The target was a DRBM domain-containing protein from Agaricomycetes.

Target sequence: MSSHYRMQLNNIVAQQRRALTYREVATGPKHDPLWTVAVYVNMVEFGRAVGKNLNATKEEAARQALALISQGY

Starting nanobody, numbered sequentially along the chain: QVQLAESGGGLVQPGGSLRLSCSASGGTEDFLGGGWYRQAPGKQRELVASIINFSNGYTNYADSVKGRFTISRDNVEKRVYLEMNNLKPEDTAVYYCNAVDVDGAYWGQGTQVTVSS

Co-folded model of the target and the binder:
Amino acid sequence: MSSHYRMQLNNIVAQQRRALTYREVATGPKHDPLWTVAVYVNMVEFGRAVGKNLNATKEEAARQALALISQGY
Amino acid sequence: QVQLAESGGGLVQPGGSLRLSCSASGGTEDFLGGGWYRQAPGKQRELVASIINFSNGYTNYADSVKGRFTISRDNVEKRVYLEMNNLKPEDTAVYYCNAVDVDGAYWGQGTQVTVSS
């Protein structure tokens, strides 16, 4: 299992001279929040994930963005 | 097993129009994006147009087709279209639809577009 999708995404986006931003929103009860993470490349949404673990949710959103970039997006 | 099917290709005169359609079948499709590629004889396959399936449906086009081709998505029917207007002989190629998920890319079998008088 690759666990460094955010690092890989940061590297390729920087190489392409494109901007990278994340948006993180918590919903639901404070003791058990549900996270939504969206990844933007040059202000275009390239990935979005929902999950209970923030770091894992960020990694999944980054994985989606990498999948698009690998296909030339 | 995801399968993509193209339709709408054919023979058309210069200046004419065609609309290509791509449908997906098999499995649950949480595609991240889709697109159209083309390959003319003796040339490398090239991206024609792409669309990202997230909130704003961001589109991108090859310079050679900007202003003439439009990619769009039907969110309800999960179809991707390529409207091709003002067709030129240089657009002659096999057109392939493509879809992307986290596991990789899926491709259709291709549909021939021929622009000739």
């Amino acid at each position: 299992m690759s666990s460094h999708y955010r690092m890989q995404l940061n590297n390729i986006v920087a190489q392409q001279r494109r901007a990278l931003t994340y948006r993180e929103v918590a919903t639901g009860p404070k003791h058990d929040p549900l996270w939504t993470v969206a990844v933007y490349v040059n202000m275009v949404e390239f990935g979005r994930a929902v999950g209970k673990n923030l770091n894992a949710t960020k990694e999944e959103a980054a994985r989606q963005a990498l999948a698009l970039i690998s296909q030339g997006y | 097993q995801v399968q993509l099917a193209e339709s709408g290709g054919g023979l058309v005169q210069p200046g004419g129009s065609l609309r290509l359609s791509c449908s997906a079948s098999g499995g649950t499709e949480d595609f991240l994006g889709g697109g159209w590629y083309r390959q003319a004889p003796g040339k490398q396959r090239e991206l024609v147009a792409s669309i990202i399936n997230f909130s704003n449906g961001y589109t991108n086009y090859a310079d050679s087709v900007k202003g003439r081709f439009t990619i769009s998505r039907d969110n309800v029917e999960k179809r991707v279209y390529l409207e091709m207007n003002n067709l030129k002989p240089e657009d002659t190629a096999v057109y392939y639809c493509n879809a992307v998920d986290v596991d990789g890319a899926y491709w259709g079998q291709g549909t021939q577009v021929t622009v000739s008088s």

All structures and binding effects described here were computed rather than measured.

From what the model said, the first trial's mutation, G33→M, likely diminished binding. The binder's G33, in CDR1, had only grazed the target's L68 and Y73, and with methionine there the complex could not be modelled with confidence. A side chain this long may have had too little room. The starting design remained the running best.

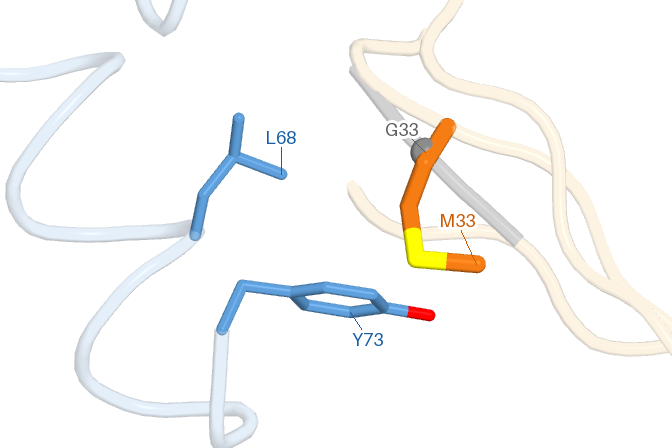
G33→M near the target's L68 and Y73, with the old side chain in gray, the new one in orange and target residues in blue. Here and below, any dashes link polar atoms that lie close in one sampled model; the discussion ignores those that don't recur across predictions.

Due to I52→R, the predicted interaction was undermined. The CDR2 isoleucine had rested against the target's F46, L68 and Y73. Arginine kept both aromatic contacts but lost L68, while the binder's F54 lost the target's R48. A charged side chain was probably a poor match for this hydrophobic patch, and it was not kept.

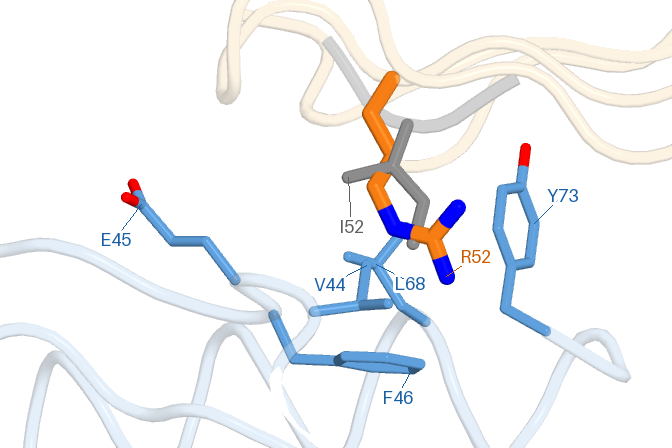
I52→R with the target's V44, E45, F46, L68 and Y73.

The effect of S50→M on predicted binding was roughly neutral. Serine and methionine at this CDR2 position both lay against the target's Y73. The longer side chain found no new partner, and serine stayed.

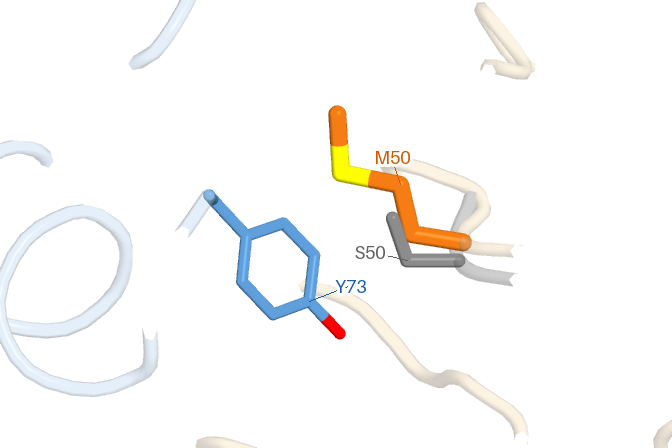
S50→M beside the target's Y73.

According to the structural model, G33→I sharply decreased binding to the target. Glycine's light touch on the target's L68 and Y73 gave way to a complex with no reliable arrangement. Isoleucine branches right beside the backbone, which may have been especially hard to accommodate here. It was dropped.

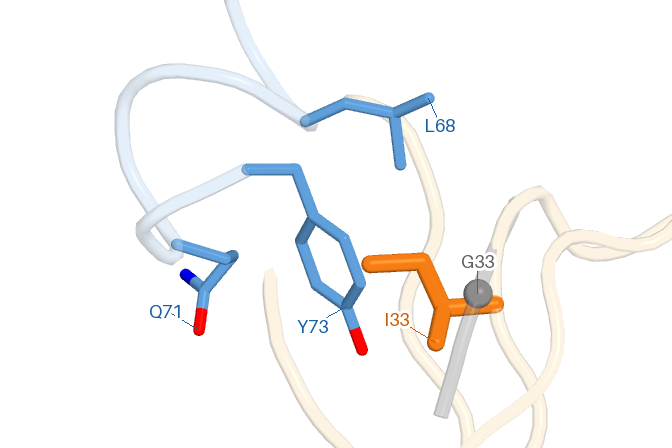
G33→I with the target's L68, Q71 and Y73.

The binder carrying G35→D was predicted to underperform the running best by a wide margin. G35, at the end of CDR1, had only brushed the target's Y73, and the variant could not be placed confidently. Aspartate added bulk and charge, either of which could have disturbed a tight spot, so glycine stayed.

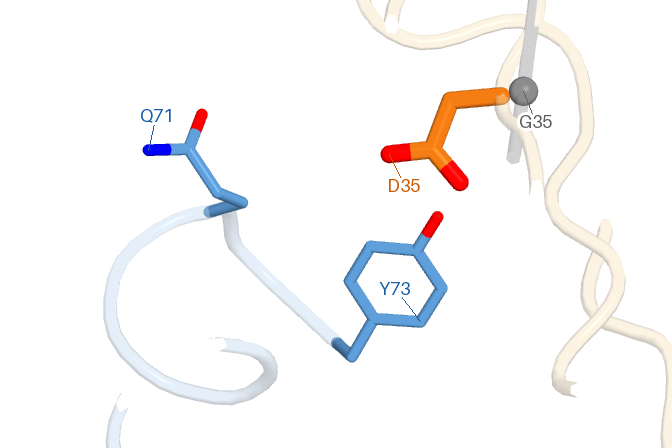
G35→D laid onto the earlier design's pose, with the target's Q71 and Y73.

Modelled binding under G33→E was severely impaired. The binding mode became uncertain, leaving no trustworthy contacts to compare with glycine's. Beyond its length, glutamate would have brought a charge close to the target's L68 and Y73, where it might have been stripped of water. It was discarded.

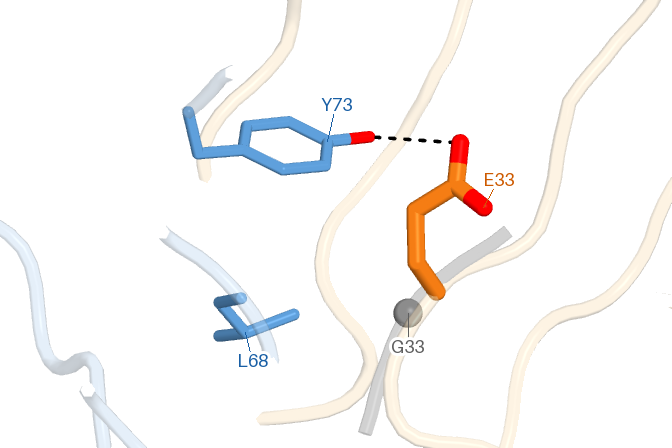
G33→E near the target's L68 and Y73.

The model suggested that L32→A greatly diminished binding. The CDR1 leucine had leaned on Q64 and L68 of the target's helix, and without it no convincing complex emerged. Alanine was probably too short to cover that surface, and leucine was retained.

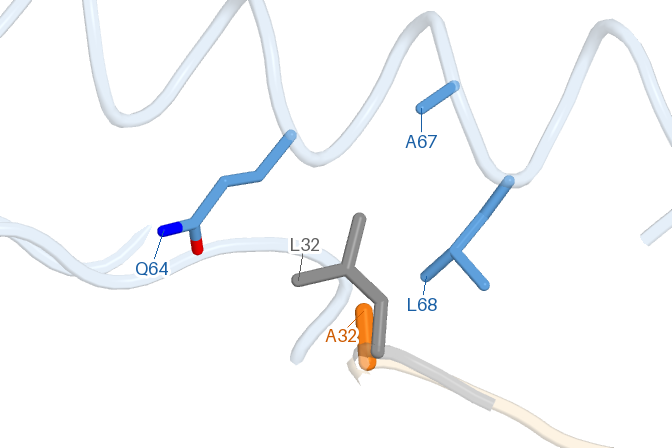
L32→A with the target's Q64, A67 and L68.

With V102→D, the computed interaction was undermined. The CDR3 valine had sat against the target's R63 and Q64. Aspartate might seem a natural partner for arginine, but the variant had no dependable pose. Valine stayed, its nonpolar surface perhaps better suited to the carbon stems of those two side chains.

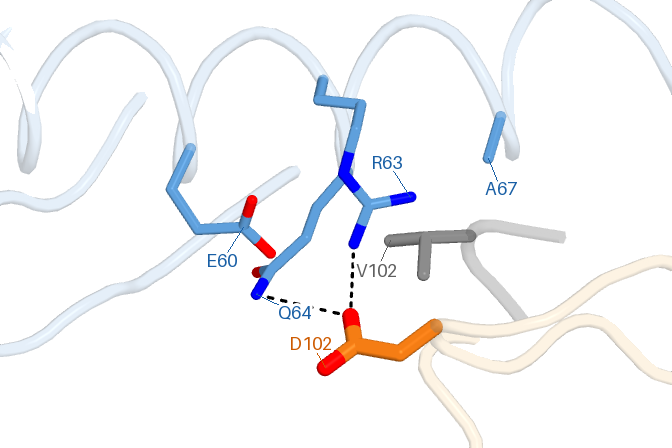
V102→D with the target's E60, R63, Q64 and A67.

The predicted effect of G33→N on binding was negative. Again the model could not settle how the binder met the target. Asparagine is uncharged and fairly compact, yet it may still have been too large or too polar beside the target's L68 and Y73. It was set aside.

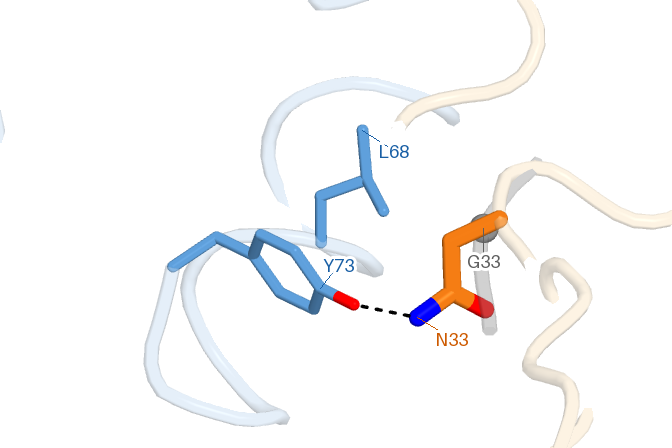
G33→N near the target's L68 and Y73.

In the structural model, L32→F decreased binding. Phenylalanine kept leucine's contacts with the target's Q64 and L68 and also reached A67, so lost contacts did not explain the result. The flat, rigid ring may simply have fitted the helix less well. Leucine stayed.

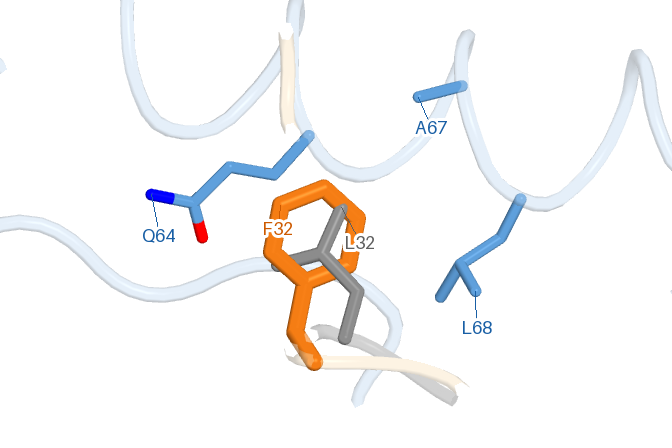
L32→F against the target's Q64, A67 and L68.

Carrying V100→R, the binder fell far short of the running best in predicted binding. This CDR3 valine had nestled among the target's A67, L68, Q71 and Y73, whereas the arginine variant could not be positioned reliably. A long, charged side chain probably did not fit that largely nonpolar site, and it was rejected.

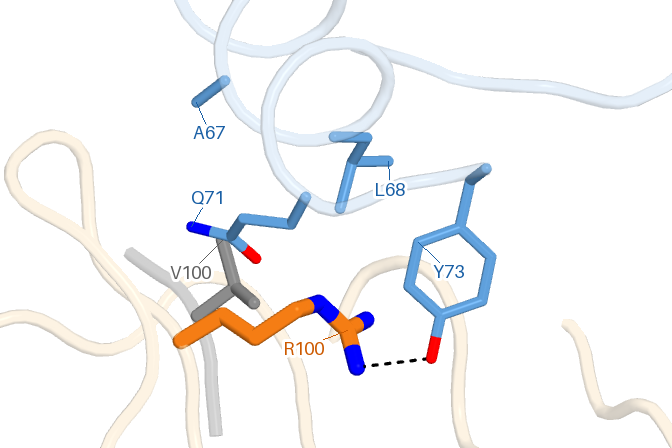
V100→R with the target's A67, L68, Q71 and Y73.

Predicted binding under I51→M was essentially preserved. Both residues at this CDR2 position only skimmed the target's Y73. Nearby, the binder's I52 gained the target's V44, while the binder's F54 lost E45, F46 and G47 on the target's strand. That reshuffling brought no clear benefit, and isoleucine stayed.

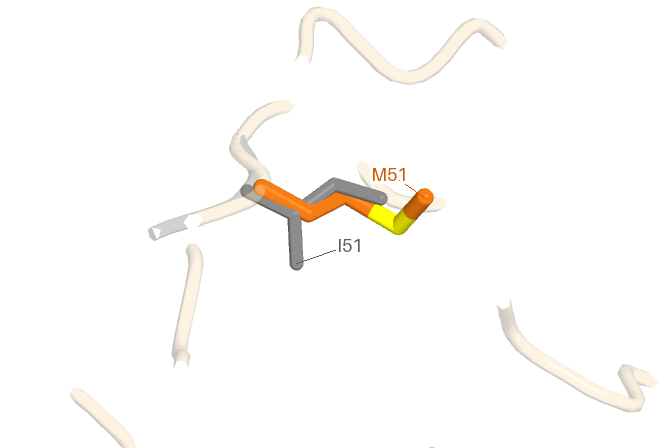
I51→M, with no target residue close enough to be drawn.

Going by the model, D101→L likely had little effect on binding. Aspartate and leucine at this CDR3 position each made only marginal contact with the target's A67. The salt bridge between the binder's D103 and the target's R63 disappeared without evident cost, suggesting it contributed little. The mutation was not kept.

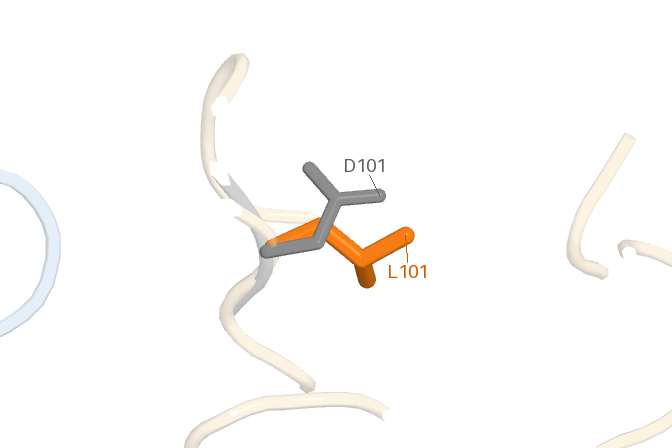
D101→L, with no target residue near enough to be shown.

Due to G35→V, the modelled interaction was badly undermined. Glycine had made only glancing contact with the target's Y73, but valine, like aspartate, left the pose in doubt. Similar results from a nonpolar and a charged residue pointed to a lack of space, or to a backbone that needed glycine. It stayed.

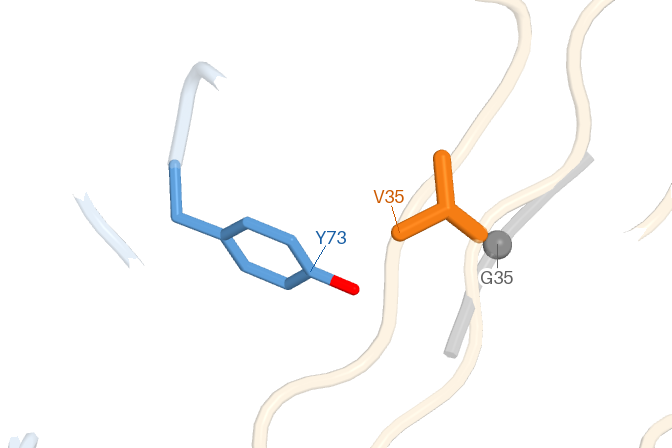
G35→V laid onto the earlier design's pose, beside the target's Y73.

The computed effect of L32→Y on binding was negative. Leucine's contacts with the target's Q64 and L68 gave way to an uncertain complex. With alanine and both aromatic residues faring worse, this position seemed to prefer leucine's size and shape. The starting design was still the running best.

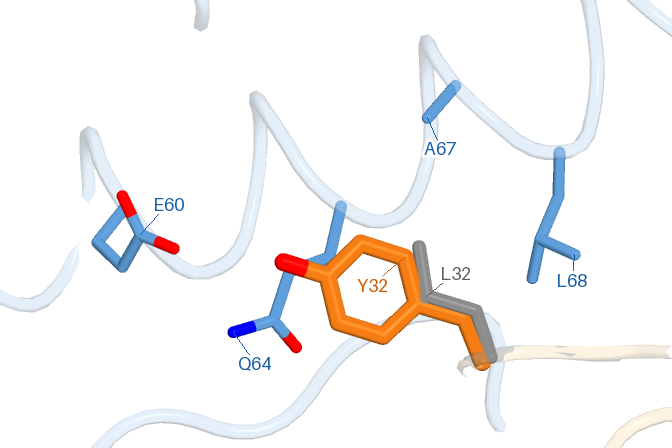
L32→Y with the target's E60, Q64, A67 and L68.

According to the model, D103→Q increased binding to the target. The CDR3 aspartate had formed a salt bridge with the target's R63, which glutamine merely grazed, so the contacts did not explain the gain. One possibility is that the ion pair had not repaid the cost of pulling its charges away from water. This variant became the running best.

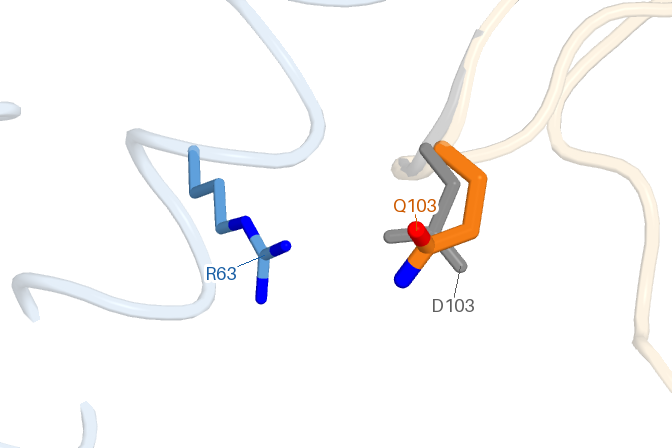
D103→Q beside the target's R63.

Adding S55→G gave a binder predicted to outperform the running best. The CDR2 serine had hydrogen-bonded to the target's E45 in the starting design but by now only brushed it, as did glycine. The binder's neighboring F54 gained a contact with the target's L68, perhaps because a more flexible loop let the ring settle differently. The mutation was carried forward with D103→Q.

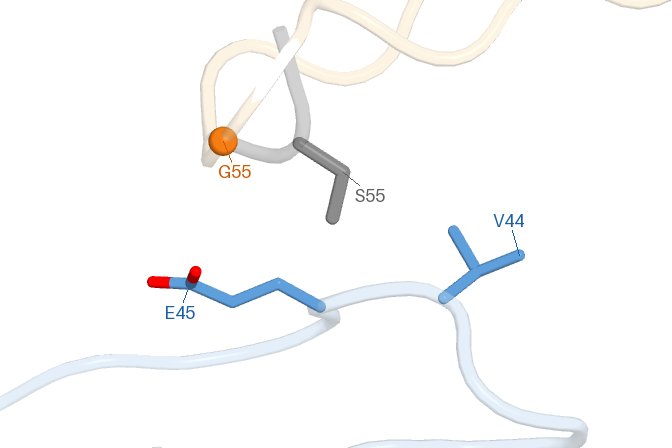
S55→G with the target's V44 and E45.

Binding under G33→A was predicted to be improved. Where glycine had only skimmed the target's L68 and Y73, alanine sat firmly against Y73. The gain came even though the binder's G34 lost its backbone hydrogen bond to that tyrosine and the binder's F54 lost the target's L68. A single methyl group apparently filled a space too small for the larger residues tried earlier. It joined the running best.

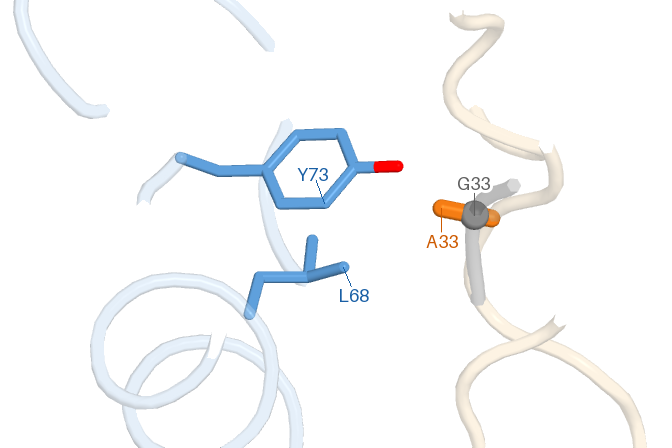
G33→A with the target's L68 and Y73.

From what the model said, F54→Y likely diminished binding. Tyrosine kept this CDR2 residue's contacts with the target's E45, F46, G47 and R48, and added a hydrogen bond to the target's Q64. The contacts alone did not account for the decline, though partly burying the hydroxyl may have cost more than the bond returned. Phenylalanine was retained.

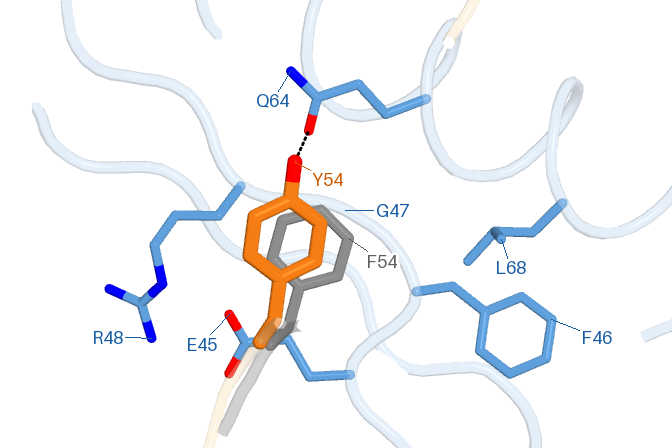
F54→Y with the target's E45, F46, G47, R48, Q64 and L68.

The best design overall carried G33→A/S55→G/D103→Q. Its predicted binding was far better than that of the starting design, and its interface was modelled with confidence.

Final sequence: QVQLAESGGGLVQPGGSLRLSCSASGGTEDFLAGGWYRQAPGKQRELVASIINFGNGYTNYADSVKGRFTISRDNVEKRVYLEMNNLKPEDTAVYYCNAVDVQGAYWGQGTQVTVSS

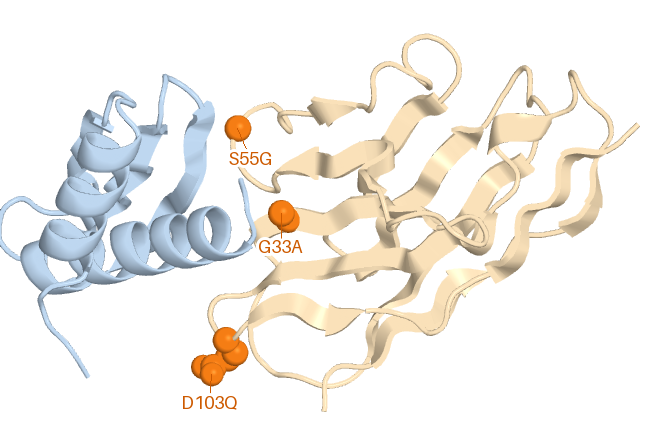
The whole final complex, with the target in pale blue, the binder in pale orange and the side chains that differ from the start as orange spheres.

For this target, the predictions favor close-fitting, mostly nonpolar side chains across a helix, a strand and the terminal Y73. On the helix, the binder's L32 covered the target's Q64 and L68, its V102 met R63 and Q64, and its V100 and A105 met Q71. Leucine was preferred at 32 over both smaller and aromatic residues, and valine at 100 and 102 over the charged replacements tried.

Along the strand, the predictions favor an unsubstituted phenyl ring at binder position 54, spanning the target's E45 to R48, and a hydrophobic isoleucine at 52, bridging the target's F46 and Y73. The binder's Y58 covered the target's V44 but was never varied. Around the target's Y73, very small binder residues did best at 33 and 35, alanine and glycine respectively, while position 50 accepted serine or methionine. At the edges, the predictions favor glycine over serine at binder position 55 and glutamine over aspartate at 103.

The changes to avoid, on this computed evidence, are bulk at binder positions 33 and 35 and charge at 52, 100 and 102. Extra contacts were no guarantee either: an added hydrogen bond came with weaker predicted binding, while giving up a salt bridge came with stronger.